Designing a minibinder for a PaaI family thioesterase

The binder covers a stretch of β-sheet and an adjoining loop on a PaaI family thioesterase from Pseudonocardia. This surface mixes small polar, hydrophobic and charged side chains, and the 67-residue binder meets it mainly with two strands and a helix. All structures and binding outcomes here are computational predictions, and none comes from an assay.

Target sequence: MSARNDDVTGHTREAASTHEVGANSADSDPDAAPPPVGFRPVARRSGFLDLIGPLHVDETDPRAPVYGLRVGEQHTNSRGGVHGGVLSTLTDVALGYGTLAAHGATLALVTASLTIDFTGTANVGDWLEARTTLKRIGSRLAFASCEITSNGRTVASSSGVFSVPPAGQPEH

Starting binder sequence: SDDESVEQPIELRLDERRELVLYMRGKRVRIYLVDLDTGERELLADRQFASEDEMEDFVLRVIEAEQ

Each round is compared with the parent sequence, the best design up to that point. Changes are always in the binder, and every residue numbered above 100 belongs to the target.

1. What does E52I, in the binder's helix, do? Predicted affinity is about the same, and the parent sequence stays. E52 forms a salt bridge with target R136, whereas isoleucine only grazes S139. Elsewhere, binder L12 gains contact with F143 and R13 gains a backbone hydrogen bond to S159. The salt bridge seems dispensable, or its loss is offset.

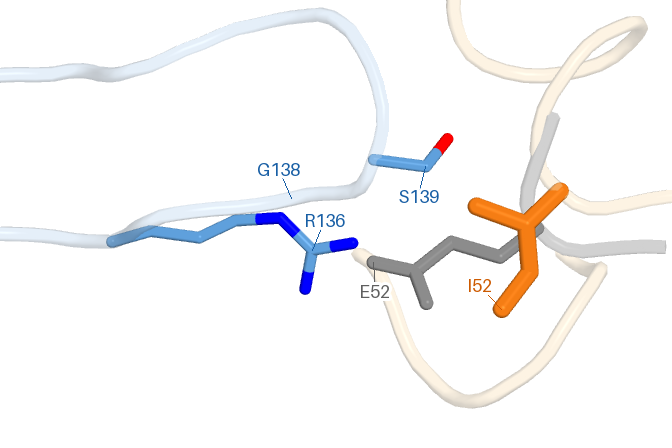
E52I beside target R136, G138 and S139, with the old side chain gray, the new one orange and target residues blue. Only one of the repeated predictions is pictured each time, with dashes for its possible hydrogen bonds; the text goes by what most predictions agree on, which may be fewer bonds.

2. How does I10L/E52K/E56R/L60Q fare? It is strongly disfavored by the calculation, which cannot place the binder reliably. In the parent sequence, I10 lies against target R136 and F143, L60 against L141, and both glutamates pair with R136. E56 also hydrogen bonds to the backbone of S139, R140 and L141. Positive charges facing this arginine-rich patch are a plausible cause, though no single change is isolated.

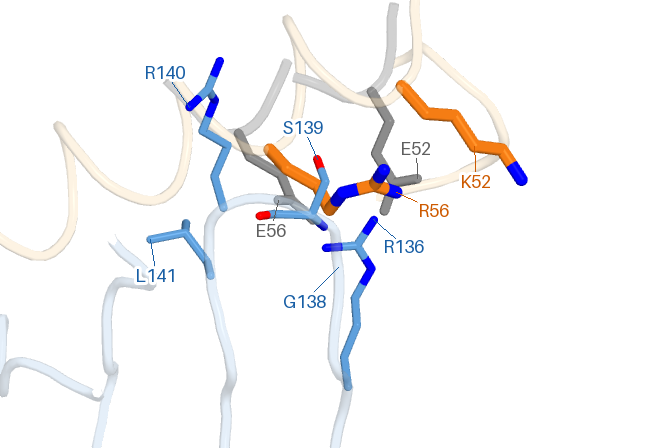
E56R and E52K, laid onto the parent sequence's pose, near target R136, S139, R140 and L141.

3. What follows from M55A in the helix? Predicted affinity is far lower, and no dependable binding pose remains. M55 only brushes target R136, so its direct contact does not explain the loss. Its long side chain may support the binder's own fold in a way that alanine cannot.

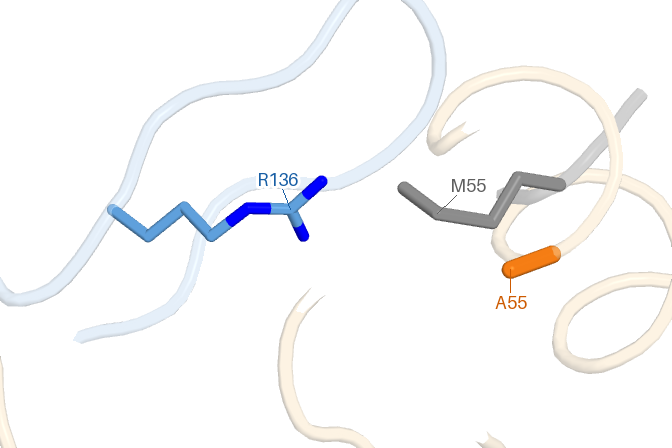
M55A beside target R136.

4. What about G26N/M55E, in a loop and the helix? The pair is computed to be unfavorable. N26 loses the glycine's faint contact with target R136, and E55 forms no salt bridge with that arginine despite its charge. Binder E56 loses its own bridge to R136 and L22 leaves F143, although M24 gains a backbone hydrogen bond to R136 and V59 reaches F143. Either change could be responsible.

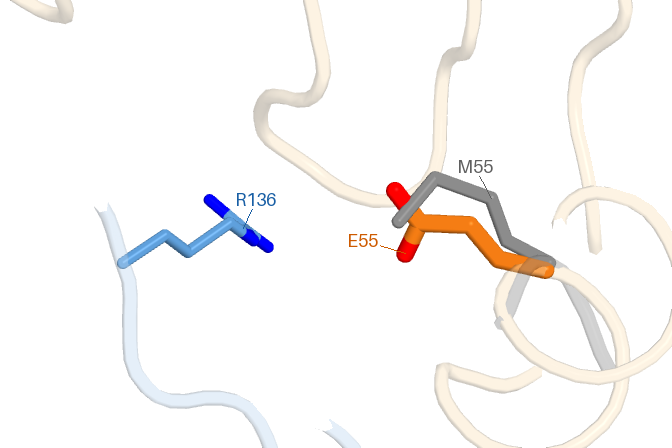
M55E next to target R136.

5. What is the effect of L12Y/E56Y? It is predicted to be very harmful, leaving the binder's position uncertain. L12, in the first strand, rests on target V161, while E56 binds R136 and the loop backbone. Tyrosine is bulkier than either and lacks the carboxylate that suits those backbone NH groups, but the pair cannot show which replacement matters more.

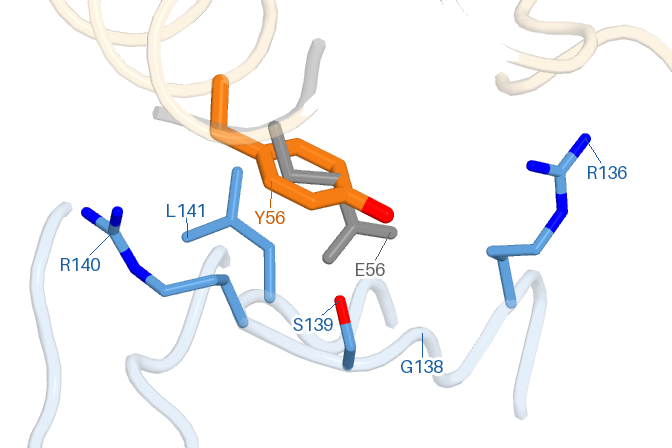
E56Y with target R136 and the stretch from G138 to L141.

6. How does L22M, in the second strand, compare? Predicted affinity is lower. Leucine sits against target F143, and methionine keeps only a slight touch. Binder V59 gains contact with F143, while E56 loses its packing against R140. A flexible, unbranched side chain may fill this space less well than a branched one.

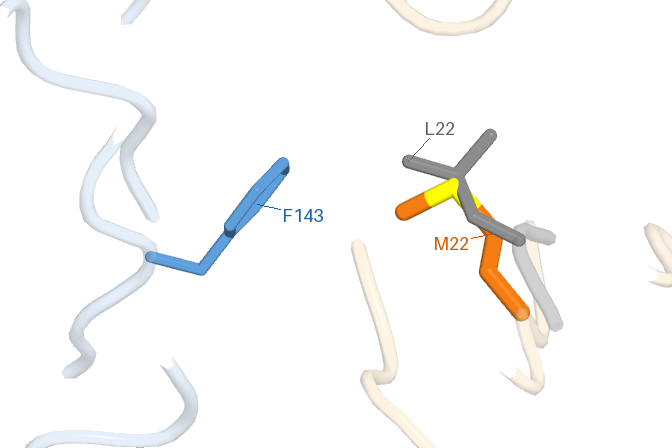
L22M beside target F143.

7. What does M24F, in the same strand, bring? It is computed to be favorable and becomes the parent sequence. Phenylalanine contacts the same target residues as methionine, R136 and F143, while binder L22 loses contact with F143. The gain probably comes from a better fit, since a rigid aromatic ring suits both another ring and the flat guanidinium group of arginine.

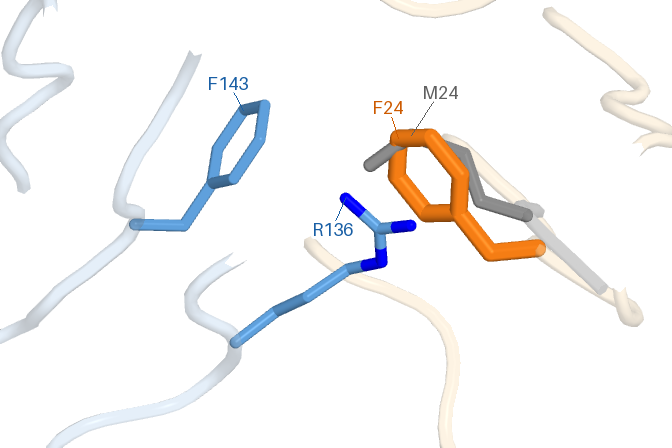
M24F with target R136 and F143.

8. How does I10V/M55W turn out? The calculation strongly disfavors it and finds no reliable pose. I10 lies against target K135, R136 and F143, and valine shortens it by a carbon. M55 has little target contact, but tryptophan adds considerable bulk. Given round 3, a disturbed fit around position 55 is a reasonable suspicion, though unproven.

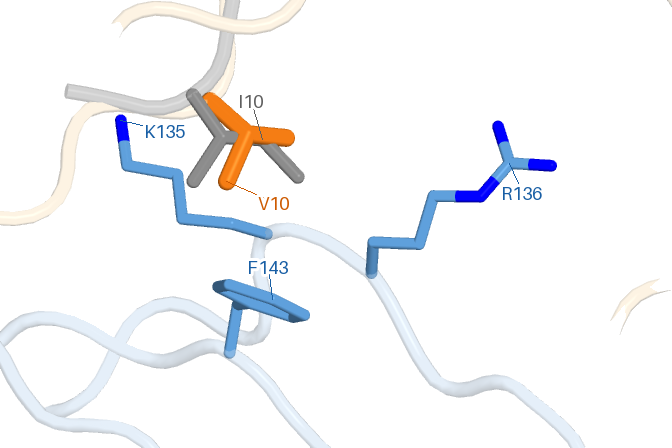
I10V near target K135, R136 and F143.

9. What happens with E56F alone? Predicted affinity is far lower, with no trustworthy placement of the binder. Phenylalanine can neither pair with target R136 nor accept hydrogen bonds from the backbone of S139, R140 and L141, as glutamate does. This single change suggests that E56 is an anchor, and that replacing it could be enough to account for rounds 2 and 5.

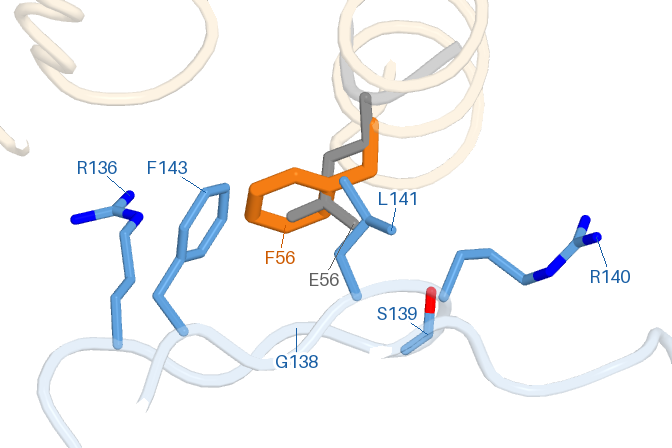
E56F among target R136, S139, R140, L141 and F143.

10. Where does R13Y/L14F, in the first strand, lead? It is computed to be very unfavorable, and the pose becomes uncertain. R13 has a backbone hydrogen bond and packing with target T115, plus a salt bridge to D117, while L14 only skims T115. Adjacent aromatic rings may disturb this strand pairing, and the charge is lost too. These effects cannot be separated here.

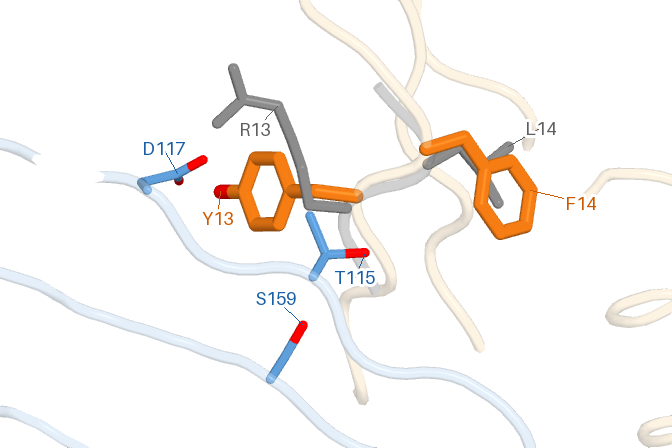
R13Y and L14F, laid onto the parent sequence's pose, near target T115, D117 and S159.

11. What does L12F do by itself? It is predicted to be harmless, without a clear gain, so the parent sequence stays. Leucine contacts target V161, and the ring extends across S113, S159 and G160 as well, where small residues leave room. Binder E7 gains a salt bridge to R136 and R13 a backbone hydrogen bond to S159, but I63 leaves V161. Broader contact need not raise predicted affinity.

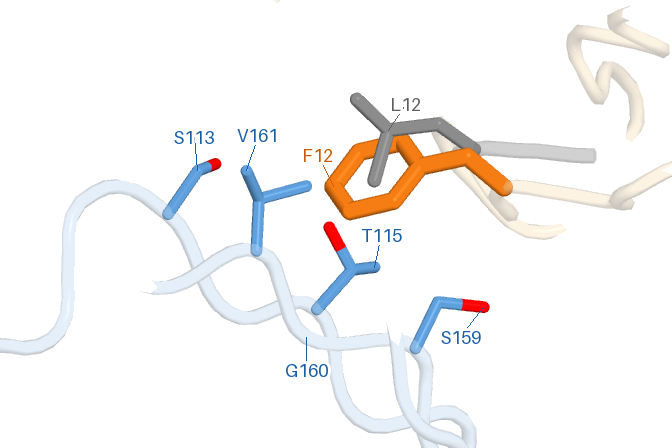
L12F over target S113, S159, G160 and V161.

12. What comes of L12E/R13M? Predicted affinity is much lower, and the model settles on no convincing pose. Glutamate puts a charge where leucine meets hydrophobic target V161, and methionine gives up the salt bridge to D117. Burying a carboxylate is costly, which makes L12E a suspect, though the changes are tested together.

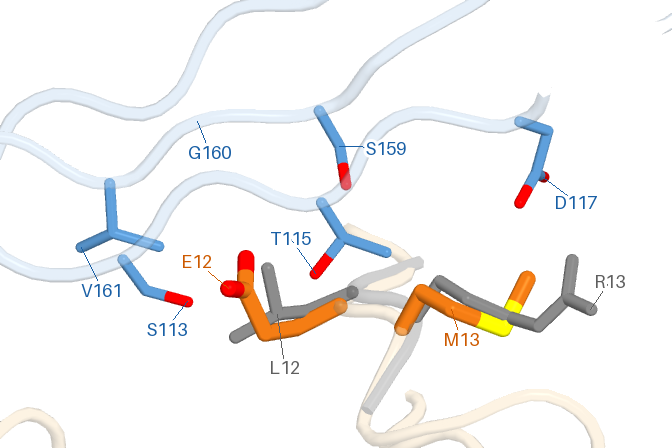
L12E and R13M, laid onto the parent sequence's pose, near target T115, D117 and V161.

13. How does L12F/R13M/E16K/L36R fare? It is favored by the calculation, and all four changes enter the parent sequence. F12 again spreads from target V161 over S113, S159 and G160. M13 hydrogen bonds through its backbone to T115 and S159 and lies along T115, D117 and S158. Binder loop positions 16 and 36, previously without steady contact, now form salt bridges to D117 in place of R13, and K16 also bonds to the backbone of F118. Binder V59 and I63 lose contact with L141 and V161, respectively. L12F alone was neutral, so the other changes probably contribute, in unknown shares. The presence of R13M here also points toward L12E as the problem in round 12.

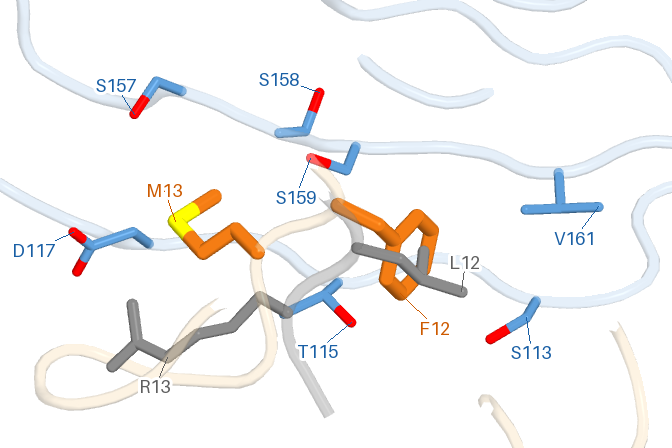
R13M and L12F with target S113, T115, D117, S158, S159 and V161.

14. What is the result of L14G/F24D/E52N/D57W? The set is predicted to be very harmful, and the binder shifts. G14 loses a faint contact with target T115. D24 gains a salt bridge to R136 but gives up the ring's packing against R136 and F143. N52 and W57 remain near R136 and R140, respectively, without the former salt bridges. Binder V6 moves onto K135, R136 and F143, while I10 leaves the latter two and F12 leaves S159. Lost hydrophobic packing may matter, but no change can be singled out.

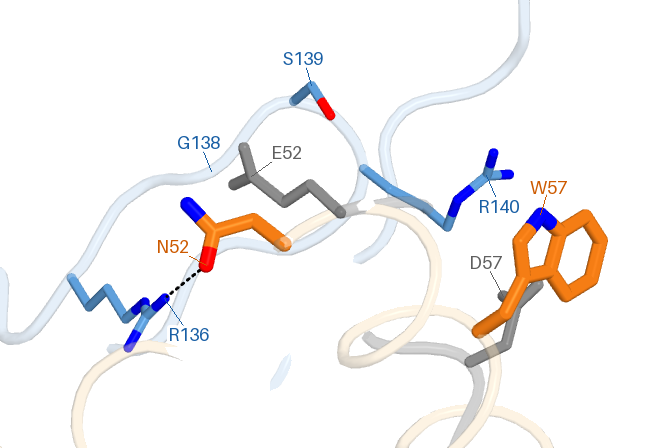
E52N and D57W near target R136, S139 and R140.

15. What does L22I/E64L do? Predicted affinity is higher, and both changes join the parent sequence. Neither position has a steady target contact beforehand. Now I22 lightly meets target F143, L64 in the helix grazes A112 and S113, and binder I63 comes to rest against F143. A better hydrophobic fit is plausible, but such light contacts do not reveal which change helps.

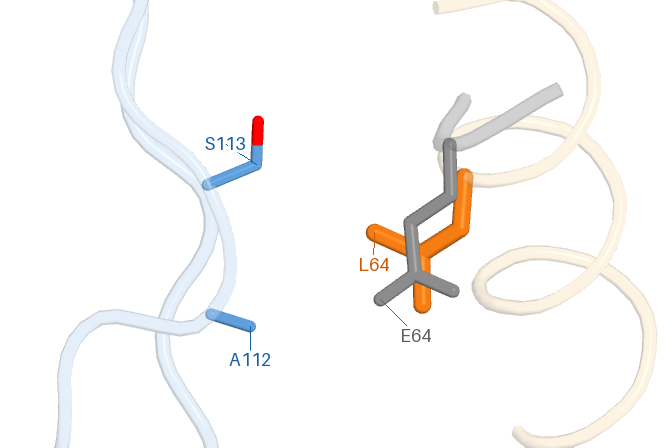
E64L beside target A112 and S113.

16. What about Q67S, at the binder's C terminus? Predicted affinity is essentially unchanged, and the parent sequence stands. Glutamine hydrogen bonds to target S113, which the shorter serine scarcely reaches. An exposed bond at a chain end competes with water and may be worth little.

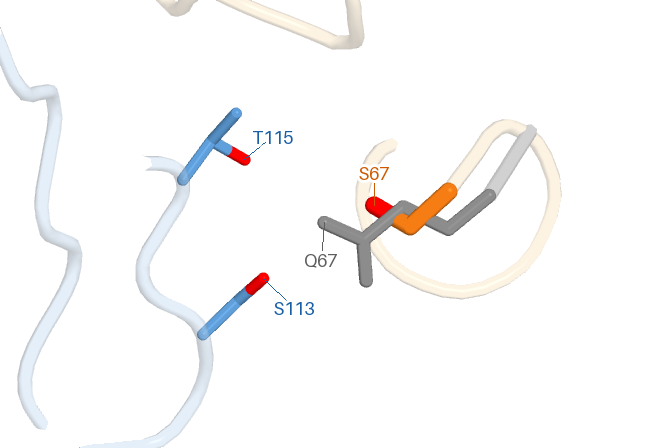
Q67S near target S113 and T115.

17. How does V59E, in the helix, compare? It is strongly disfavored by the calculation, and no reliable pose is found. V59 has only marginal contact with target F143, too little to explain the result. Glutamate probably brings a charge into hydrophobic surroundings near L141 and F143, or disrupts the binder's own core.

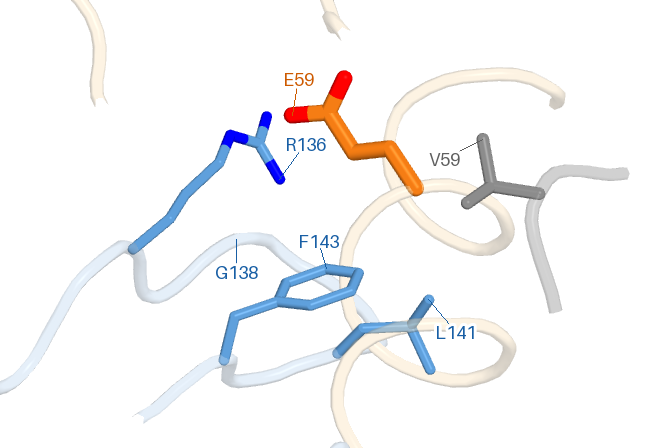
V59E, laid onto the parent sequence's pose, near target R136, L141 and F143.

18. What follows from I10V/E56D? The pair is predicted to be harmless, with no clear gain, and is not carried forward. V10 retains contact with target K135, R136 and F143. D56 loses contact with G138 but keeps the R136 salt bridge and the backbone hydrogen bonds. Binder D53 gains a backbone bond to S139 and V59 regains L141, while E7 loses its bridge to R136. The carboxylate at 56 seems to matter more than its reach.

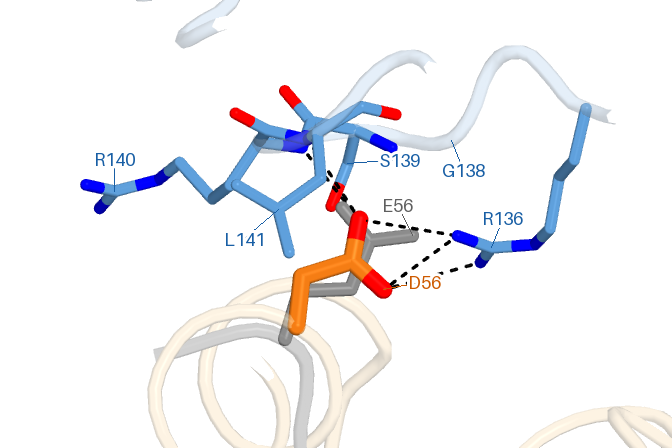
D56 replacing E56 beside target R136, S139, R140 and L141.

19. What is the effect of I10V/E52L? Predicted affinity stays about level, so the parent sequence is kept. V10 again preserves the isoleucine's contacts, which supports M55W as the likelier cause in round 8. L52 gives up the salt bridge to target R136 and a hydrogen bond to the S139 backbone, only brushing S139, while binder M13 gains contact with I116. As in round 1, position 52 tolerates a hydrophobic residue.

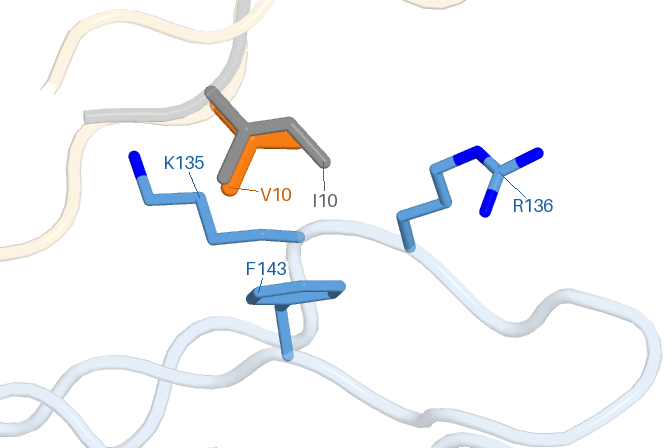
I10V with target K135, R136 and F143.

The best design is the one from round 15, carrying L12F/R13M/E16K/L22I/M24F/L36R/E64L. Its predicted affinity is far higher than that of the starting binder, and its interface is modelled with confidence.

Final binder sequence: SDDESVEQPIEFMLDKRRELVIYFRGKRVRIYLVDRDTGERELLADRQFASEDEMEDFVLRVILAEQ

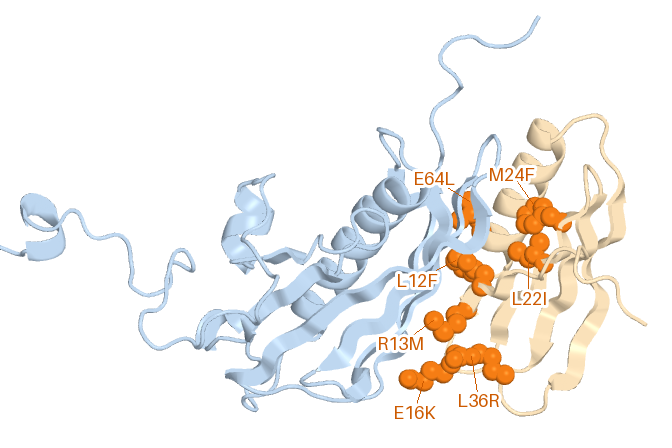
The whole final complex, with the target pale blue, the binder pale orange and side chains that differ from the start as orange spheres.

The predictions favor a carboxylate at binder position 56, glutamate or aspartate, to meet target R136 and the backbone from S139 to L141. Around target F143 and R136 they favor hydrophobic packing: phenylalanine at 24, isoleucine or valine at 10, and a branched residue at 22, with L60 and I63 close by. Along the target's sheet, they favor a first strand that hydrogen bonds to T115 and S159, with leucine or phenylalanine at 12 over V161. M13 appears in the best design together with K16 and R36, whose positive charges face target D117, and L64 is favored in company with I22.

Binder positions 52 and 67 are more forgiving. The predictions argue against an aromatic ring at 56, a negative charge at 59 and replacing M55, even though the last two positions hardly meet the target. On the weaker evidence of combined changes, they also discourage acidic residues at 12 or 24, adjacent rings at 13 and 14, and positive charges facing the target's R136 and R140.